Mutating a nanobody against an actinomycete helix-turn-helix protein

The target was a helix-turn-helix domain-containing protein from Actinomycetes: MSTQVAEMWIPTTETFAARLALIRWRMGWNMKEAALACGFPQQVWRGWELHNRSPRHFAEIAQQISERTGVDDYWIMTGKQNAPRPDGPEGIHDGVRPKGFEPPTF

The starting binder was a nanobody: QVQLQESGGGLVEAGGSLRLSCLGSGLTFSKISFGWFRQAPGKEREFVASISSNGGSTNYADSVKGRFTISRDNAKNTVYLQMSSLKPEDTAVYYCAGLPSIYSQVWGQGTQVTVSS

Co-folded model of the target and the binder:
């Protein structure tokens, strides 16, 4: 029995296909518009959403979608919100806080 | 603080029309994309229609194209679903949903639409 997921839209974050559908909803795009805006062929995009195909170069593809949509690429890949940057102002810890910056207290 | 409330559901004969409303509160309505979804008994929830924050872009499920129209009135904080040429297959609970950010969704409690033959 073939899977009937064509044109189905699932508002979850559990799969890459579902996250692409959420991006399209946020941006107001159909699949053709989304593929064009993100720089992919329409049939490739449809494969991701409708047939649950996995991208071969997932990190690069997620980064490209992120650049075109403003959506975080970690979320695109995993469905989870991004972690704080580990190497930000916290890497300067000599007991004196830099001007104009308030790193977390250690 | 964002809340959505659907209304306008009911019993209607096949071929008839019905207008659903989705009233939003506690949000900057004009900056949010909205959609309508439906769930029939024993089936998964499915997409019906969506509308962009500026109202300029709409999308429809193939099963409702030409029969349903989504629209919004930002001054009234309301999204509409105009349904016409209704079929028994359209019988479902209809949900309004909004996307205040890509990372979170807000849902209404749903309104029942029943189409009799």
């Amino acid at each position: 029995m073939s899977t009937q997921v064509a044109e189905m839209w699932i508002p979850t974050t559990e799969t890459f296909a579902a996250r692409l559908a959420l991006i399209r909803w946020r941006m107001g795009w159909n699949m053709k518009e989304a593929a064009l805006a993100c720089g992919f062929p329409q049939q490739v995009w449809r494969g991701w959403e409708l047939h649950n195909r996995s991208p071969r170069h997932f990190a690069e593809i997620a980064q490209q979608i992120s650049e075109r949509t403003g959506v975080d690429d970690y979320w695109i890949m995993t469905g989870k919100q991004n972690a704080p940057r580990p190497d930000g102002p916290e890497g300067i810890h000599d007991g004196v806080r830099p001007k104009g910056f308030e790193p977390p207290t250690f | 603080q964002v809340q959505l409330q659907e209304s306008g559901g009911g019993l209607v004969e096949a071929g008839g029309s019905l207008r659903l409303s989705c009233l939003g509160s506690g949000l900057t309505f004009s900056k949010i994309s909205f959609g309508w979804f439906r769930q029939a008994p024993g089936k998964e929830r499915e997409f019906v229609a969506s509308i962009s924050s500026n109202g300029g872009s709409t999308n429809y499920a193939d099963s409702v194209k030409g029969r349903f129209t989504i629209s919004r009135d930002n001054a009234k904080n309301t999204v509409y679903l105009q349904m016409s040429s209704l079929k028994p297959e359209d019988t479902a609970v209809y949900y309004c949903a909004g996307l205040p950010s890509i990372y979170s969704q807000v849902w209404g409690q749903g309104t029942q639409v029943t189409v009799s033959s």

The site centered on a target helix bearing Leu22, Ile23, Trp25 and Arg26. Target Trp25 lay against binder Ser33, Phe37, Ala97 and Leu99. The binder's CDR3 reached across the helix to target Val71, Asp72 and Trp75, while its framework aromatics met a target loop at Trp9 and Pro11. Residues are numbered sequentially along each chain, without an antibody scheme. All structures were computed, so every effect on binding is a prediction rather than a measurement.

The first mutant was Ser52Tyr/Ser57Thr, in CDR2. Ser52 grazed target Gly28, while Ser57 rested on that glycine and hydrogen-bonded to its backbone. The pair scored below the starting design, which remained the running best. No reliable pose emerged, but the larger side chains may have lacked room so near the target's main chain.

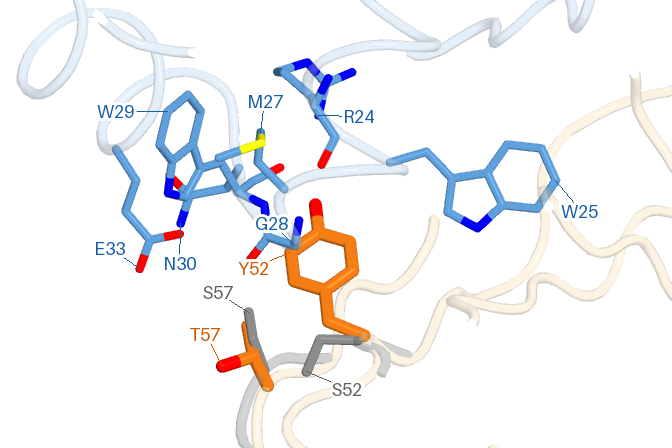
Ser52Tyr/Ser57Thr is overlaid on the earlier pose near target Trp25, Met27 and Gly28, with old side chains gray, new ones orange and target residues blue. Here and below, any dashes link polar atoms that lie close in one sampled model; the text counts only contacts that most of the models share.

Ser33Ala/Asn54Leu/Ser104His altered each CDR. Ser33 touched target Trp25 and hydrogen-bonded to the backbone of Trp25 and Arg26; the other two had no consistent partner. Predicted affinity was about unchanged, and the mutant was set aside. In a shifted pose, Ala33 still touched Trp25, while Leu54 and His104 stayed free. The serine's hydrogen bonds were apparently dispensable.

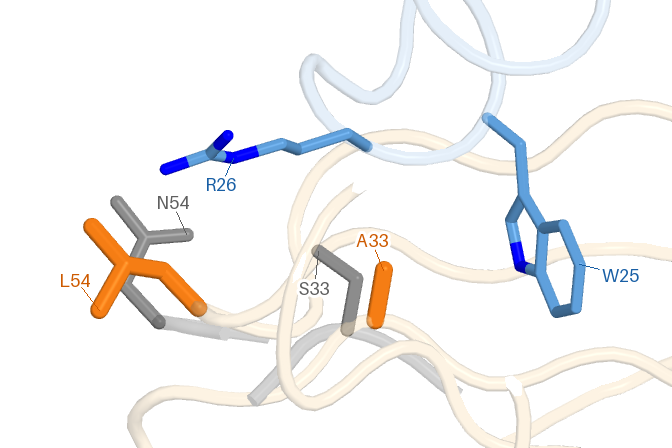
Ser33Ala/Asn54Leu is shown with target Trp25 and Arg26.

Leu99Val/Tyr103Gln/Gln105Ser lay within CDR3. Leu99 rested on target Trp25 and Arg26, Tyr103 met Trp75 and Gln81 and hydrogen-bonded to the Asp72 backbone, and Gln105 lay on Pro11 and bonded to its backbone. The calculation strongly disfavored this mutant and could not place it confidently. Every replacement was smaller, so lost packing was a plausible cause.

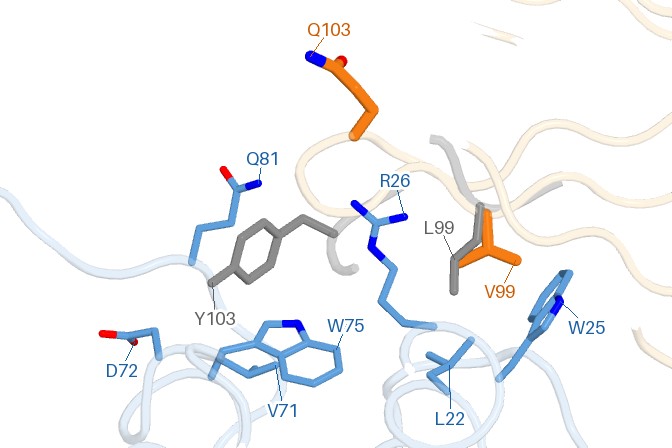
Leu99Val/Tyr103Gln is overlaid on the earlier pose near target Trp25, Arg26, Asp72 and Trp75.

In CDR1, Lys31Leu/Ser33Thr replaced a lysine that brushed target Arg26 and the serine beside Trp25. It scored about level with the running best and was not kept. Leu31 remained peripheral, while Thr33 preserved the Trp25 packing and the bond to the Arg26 backbone, suggesting room for an extra methyl group.

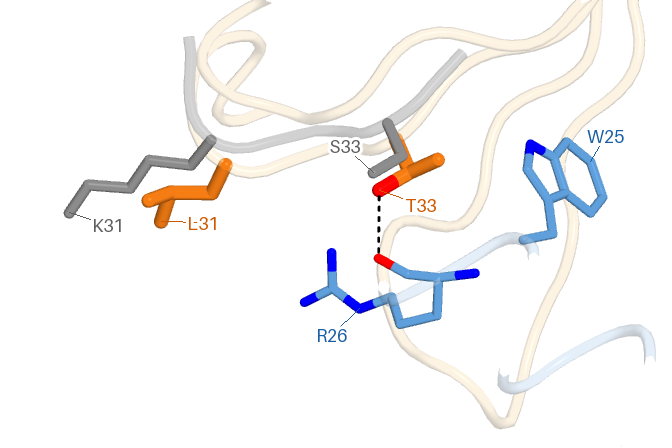
Lys31Leu/Ser33Thr is shown with target Trp25 and Arg26.

Asn54Leu alone changed a CDR2 residue with no lasting target contact. By the model, it was about as likely to bind as the start, which stayed the running best. Leu54 found no partner either. Elsewhere, binder Asn59 bonded to the target's Gly28 backbone and binder Gln105 reached Leu22, perhaps offsetting the loss of hydrogen bonds from Ser33 to target Trp25 and Tyr103 to target Asp72.

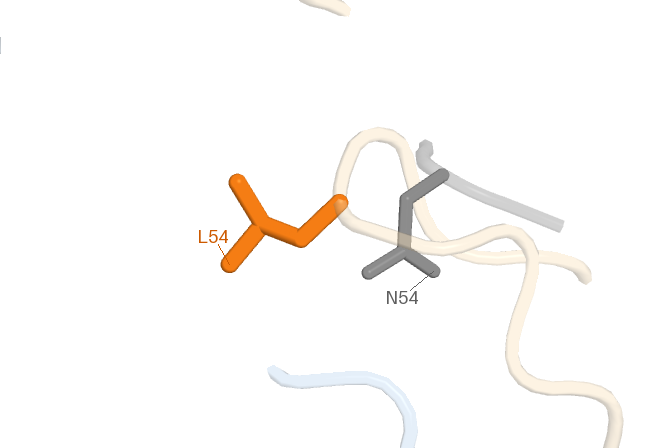
Asn54Leu is shown with no target residue near enough to draw.

Phe34Leu/Gly35His sat beside target Trp25, which hydrogen-bonded to the Phe34 backbone and just reached Gly35. Predicted affinity decreased sharply, and the pose became uncertain. Leucine can make the same backbone bond, so I suspected crowding by the histidine, although replacing Phe34 could also have disturbed the nanobody's own packing.

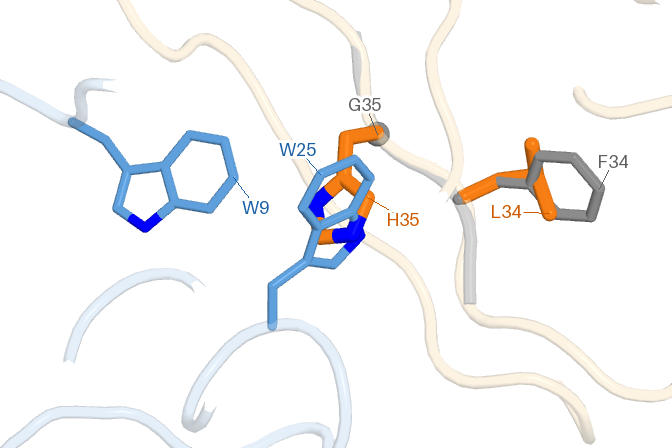
Phe34Leu/Gly35His is overlaid on the earlier pose near target Trp9 and Trp25.

Ile102Leu/Tyr103Thr/Gln105Asp returned to CDR3. Ile102 nestled among target Leu22, Ile23, Arg26, Val71 and Trp75, with Tyr103 on Trp75 and Gln105 on Pro11. The mutant scored far below the running best and had no convincing pose. Reshaping the aliphatic side chain, removing the ring or adding a charge could each have been responsible.

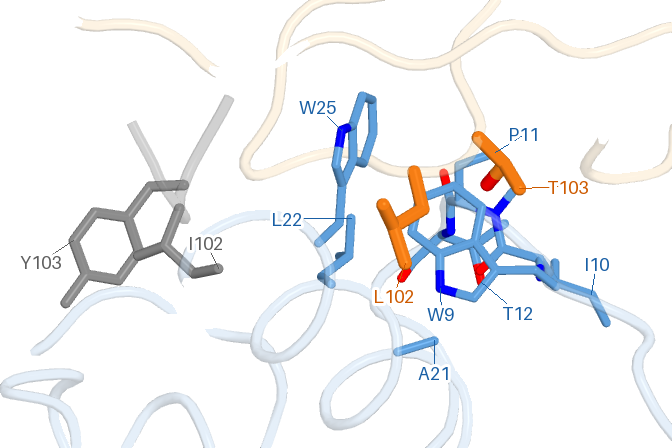
Ile102Leu/Tyr103Thr is overlaid on the earlier pose, with target Trp9, Pro11, Leu22 and Trp25.

Gly35Tyr changed only the glycine at the edge of target Trp25. The model made it much less likely to bind and settled on no dependable pose. The glycine's value probably lay in the space it left for the target's indole, which a bulky ring would fill.

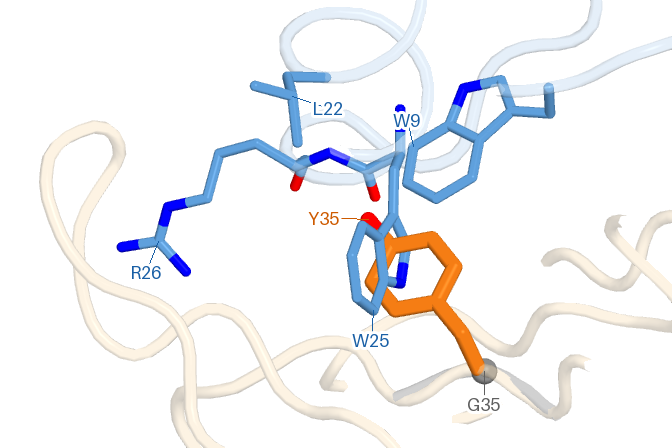
Gly35Tyr is overlaid on the earlier pose near target Trp9, Leu22, Trp25 and Arg26.

Gly35Lys/Ala97Asn/Tyr103Met replaced two small neighbors of target Trp25 and the tyrosine on target Trp75. The combination was heavily disfavored by the calculation. With no trustworthy pose, I could only infer that larger polar groups crowded Trp25, with the missing tyrosine perhaps adding to the cost.

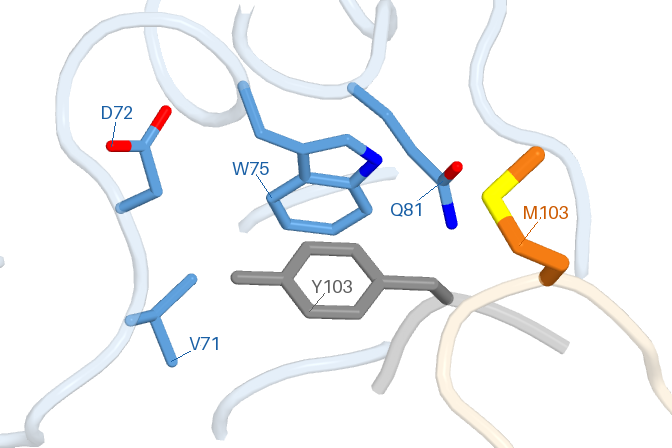
Tyr103Met is overlaid on the earlier pose near target Val71, Asp72, Trp75 and Gln81.

Gln105Glu exchanged the amide bonded to the backbone of target Pro11 for a carboxylate. Predicted affinity decreased greatly, leaving no well-defined complex. Glutamate has nearly the same shape but cannot donate that hydrogen bond, and its charge was probably costly to bury beside a carbonyl and nonpolar side chains.

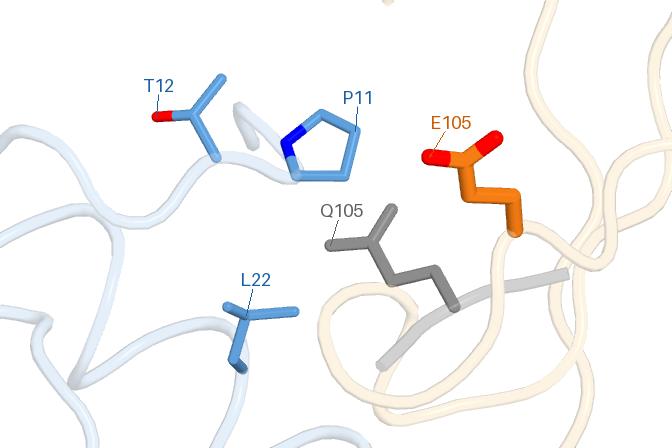
Gln105Glu is overlaid on the earlier pose near target Pro11, Thr12 and Leu22.

Ser33Ala/Ser53Gly removed the hydroxyl bonded to target Trp25 and Arg26, along with a CDR2 side chain that had no regular contact. This mutant scored above the start and became the running best. Ala33 lay against Trp25, Gly53 had no partner, and binder Gln105 moved its packing from target Pro11 to Leu22. These contacts did not clearly explain the gain, though glycine may have let CDR2 adjust.

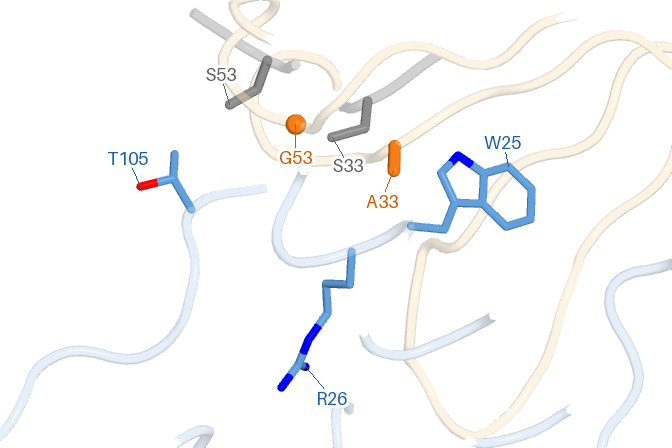
Ser33Ala/Ser53Gly is shown with target Trp25, Arg26 and Thr105.

On that background, Asn54Leu/Ile102Val/Ser104His changed two unengaged residues and shortened the isoleucine lying between the target helix and Trp75. The calculation favored it, and all three mutations were carried forward. The pose shifted, bringing Leu54 onto target Met27 with a main-chain hydrogen bond to Arg26. Val102 lost Leu22 but kept its other neighbors, His104 stayed free, and Gln105 regained target Pro11. The new CDR2 contacts may have helped, but Asn54Leu had been neutral alone, so any benefit presumably depended on the other mutations.

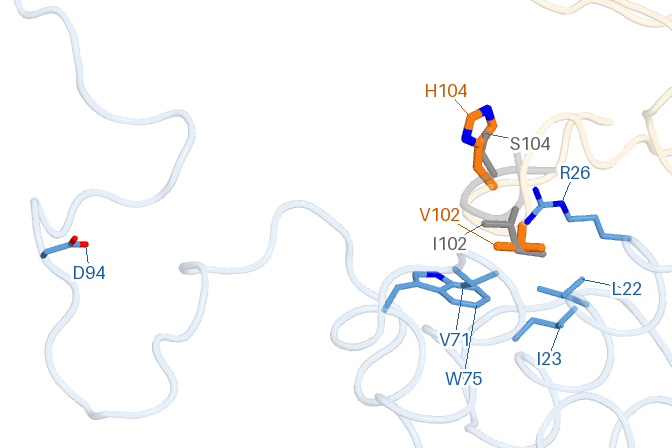
Ile102Val/Ser104His is shown with target Leu22, Ile23, Arg26, Val71 and Trp75.

Leu54Gln/Ser57Ile/Tyr103Asn altered the leucine on target Met27, a serine now only skimming Gly28, and the tyrosine against Val71, Asp72, Trp75 and Gln81. By the model, this mutant was far less likely to bind, and its placement was unresolved. Trading leucine and tyrosine for amides plausibly stripped away hydrophobic contact, though Ile57 might also have interfered.

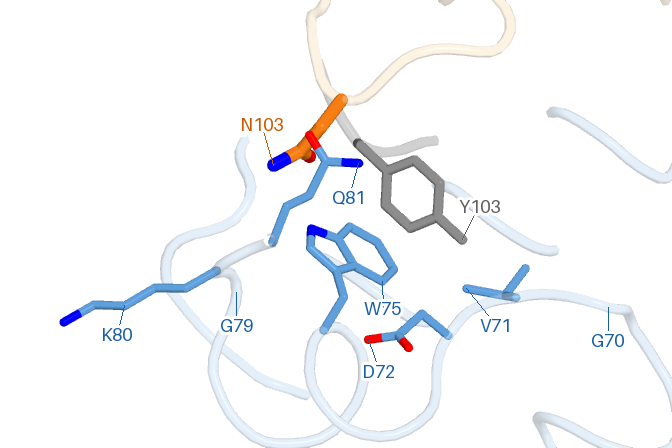
Tyr103Asn is overlaid on the earlier pose near target Val71, Asp72, Trp75 and Gln81.

Gln105Ile replaced a glutamine that by now touched target Pro11 without hydrogen-bonding to it. Predicted affinity increased, making this the running best. In an adjusted pose, Ile105 contacted target Pro11, Thr12 and Leu22, binder Gly53 gained a main-chain bond to Arg26, and binder Trp107 reached Ile10. The patch apparently suited a nonpolar side chain, suggesting that glutamate had suffered more from its charge than from a lost hydrogen bond.

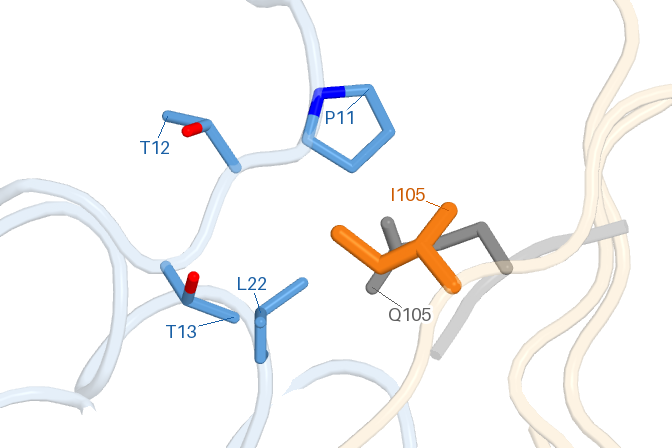
Gln105Ile is shown with target Pro11, Thr12, Thr13 and Leu22.

Leu99Tyr changed the CDR3 leucine seated against target Leu22, Trp25 and Arg26. It scored far below the running best, without a credible pose. The longer, rigid ring probably could not fit against the helix as leucine had.

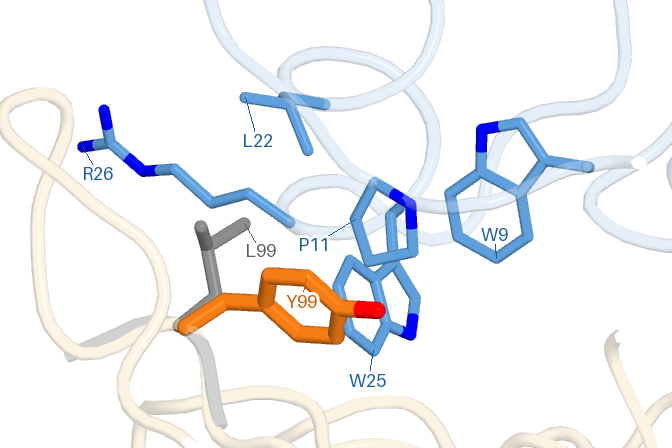
Leu99Tyr is overlaid on the earlier pose near target Leu22, Trp25 and Arg26.

Phe34His/Gly35Ser/Ser57Gly involved the residue whose backbone bonded to target Trp25, the glycine beside that indole, and the serine near target Gly28. The calculation strongly disfavored it. Ser35 touched and hydrogen-bonded to Trp25, and Ala97 gained contact with it, but the binder had shifted. Trp25 lost its bonds to the binder backbone at 34, 51 and 53 and its packing with Ser50, while Gly57 made no steady contact. Even a small side chain at 35 may have unseated the tryptophan, though the three mutations were not tested separately.

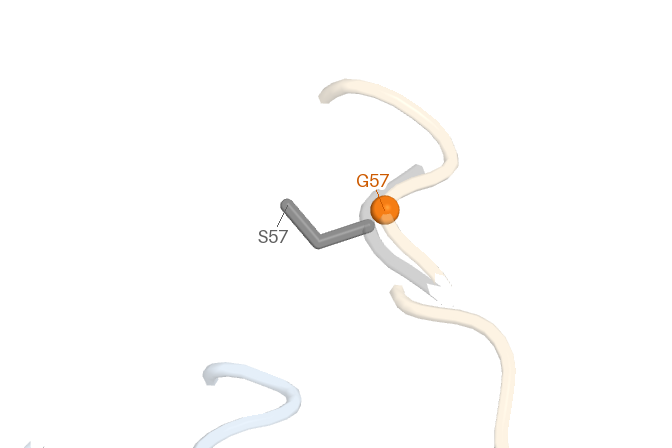
Ser57Gly is shown with the old binder overlaid on the new pose and no target residue near enough to draw.

The best design overall was Ser33Ala/Ser53Gly/Asn54Leu/Ile102Val/Ser104His/Gln105Ile, which scored far above the start and had a confidently predicted interface: QVQLQESGGGLVEAGGSLRLSCLGSGLTFSKIAFGWFRQAPGKEREFVASISGLGGSTNYADSVKGRFTISRDNAKNTVYLQMSSLKPEDTAVYYCAGLPSVYHIVWGQGTQVTVSS

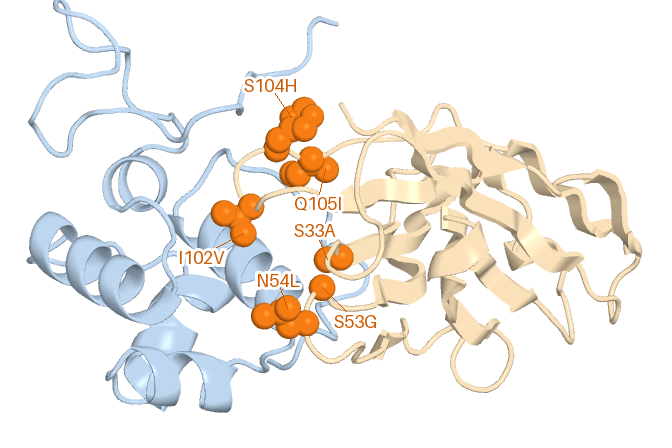
The final complex is shown with the target pale blue, the binder pale orange and side chains that differ from the start as orange spheres.

Taken together, the predictions favored a binder that enclosed target Trp25 without crowding it. That meant a small residue at 33, glycine at 35, Ser50 and Leu99 for packing, and backbone hydrogen bonds at 34, 51 and 53. Gly53 and Leu54 extended the main-chain pairing to target Arg26, with the leucine on Met27. In CDR3, the favored side chains were a branched aliphatic at 102 and tyrosine at 103 against target Val71 and Trp75, and isoleucine at 105 between target Pro11 and Leu22. Framework Phe37, Arg45, Phe47 and Trp107, never varied, covered the target loop from Glu7 to Pro11. The predictions argued against bulk at 35, tyrosine at 99 and negative charge at 105. Every mutant lacking Tyr103 was also strongly disfavored, although each carried other mutations as well.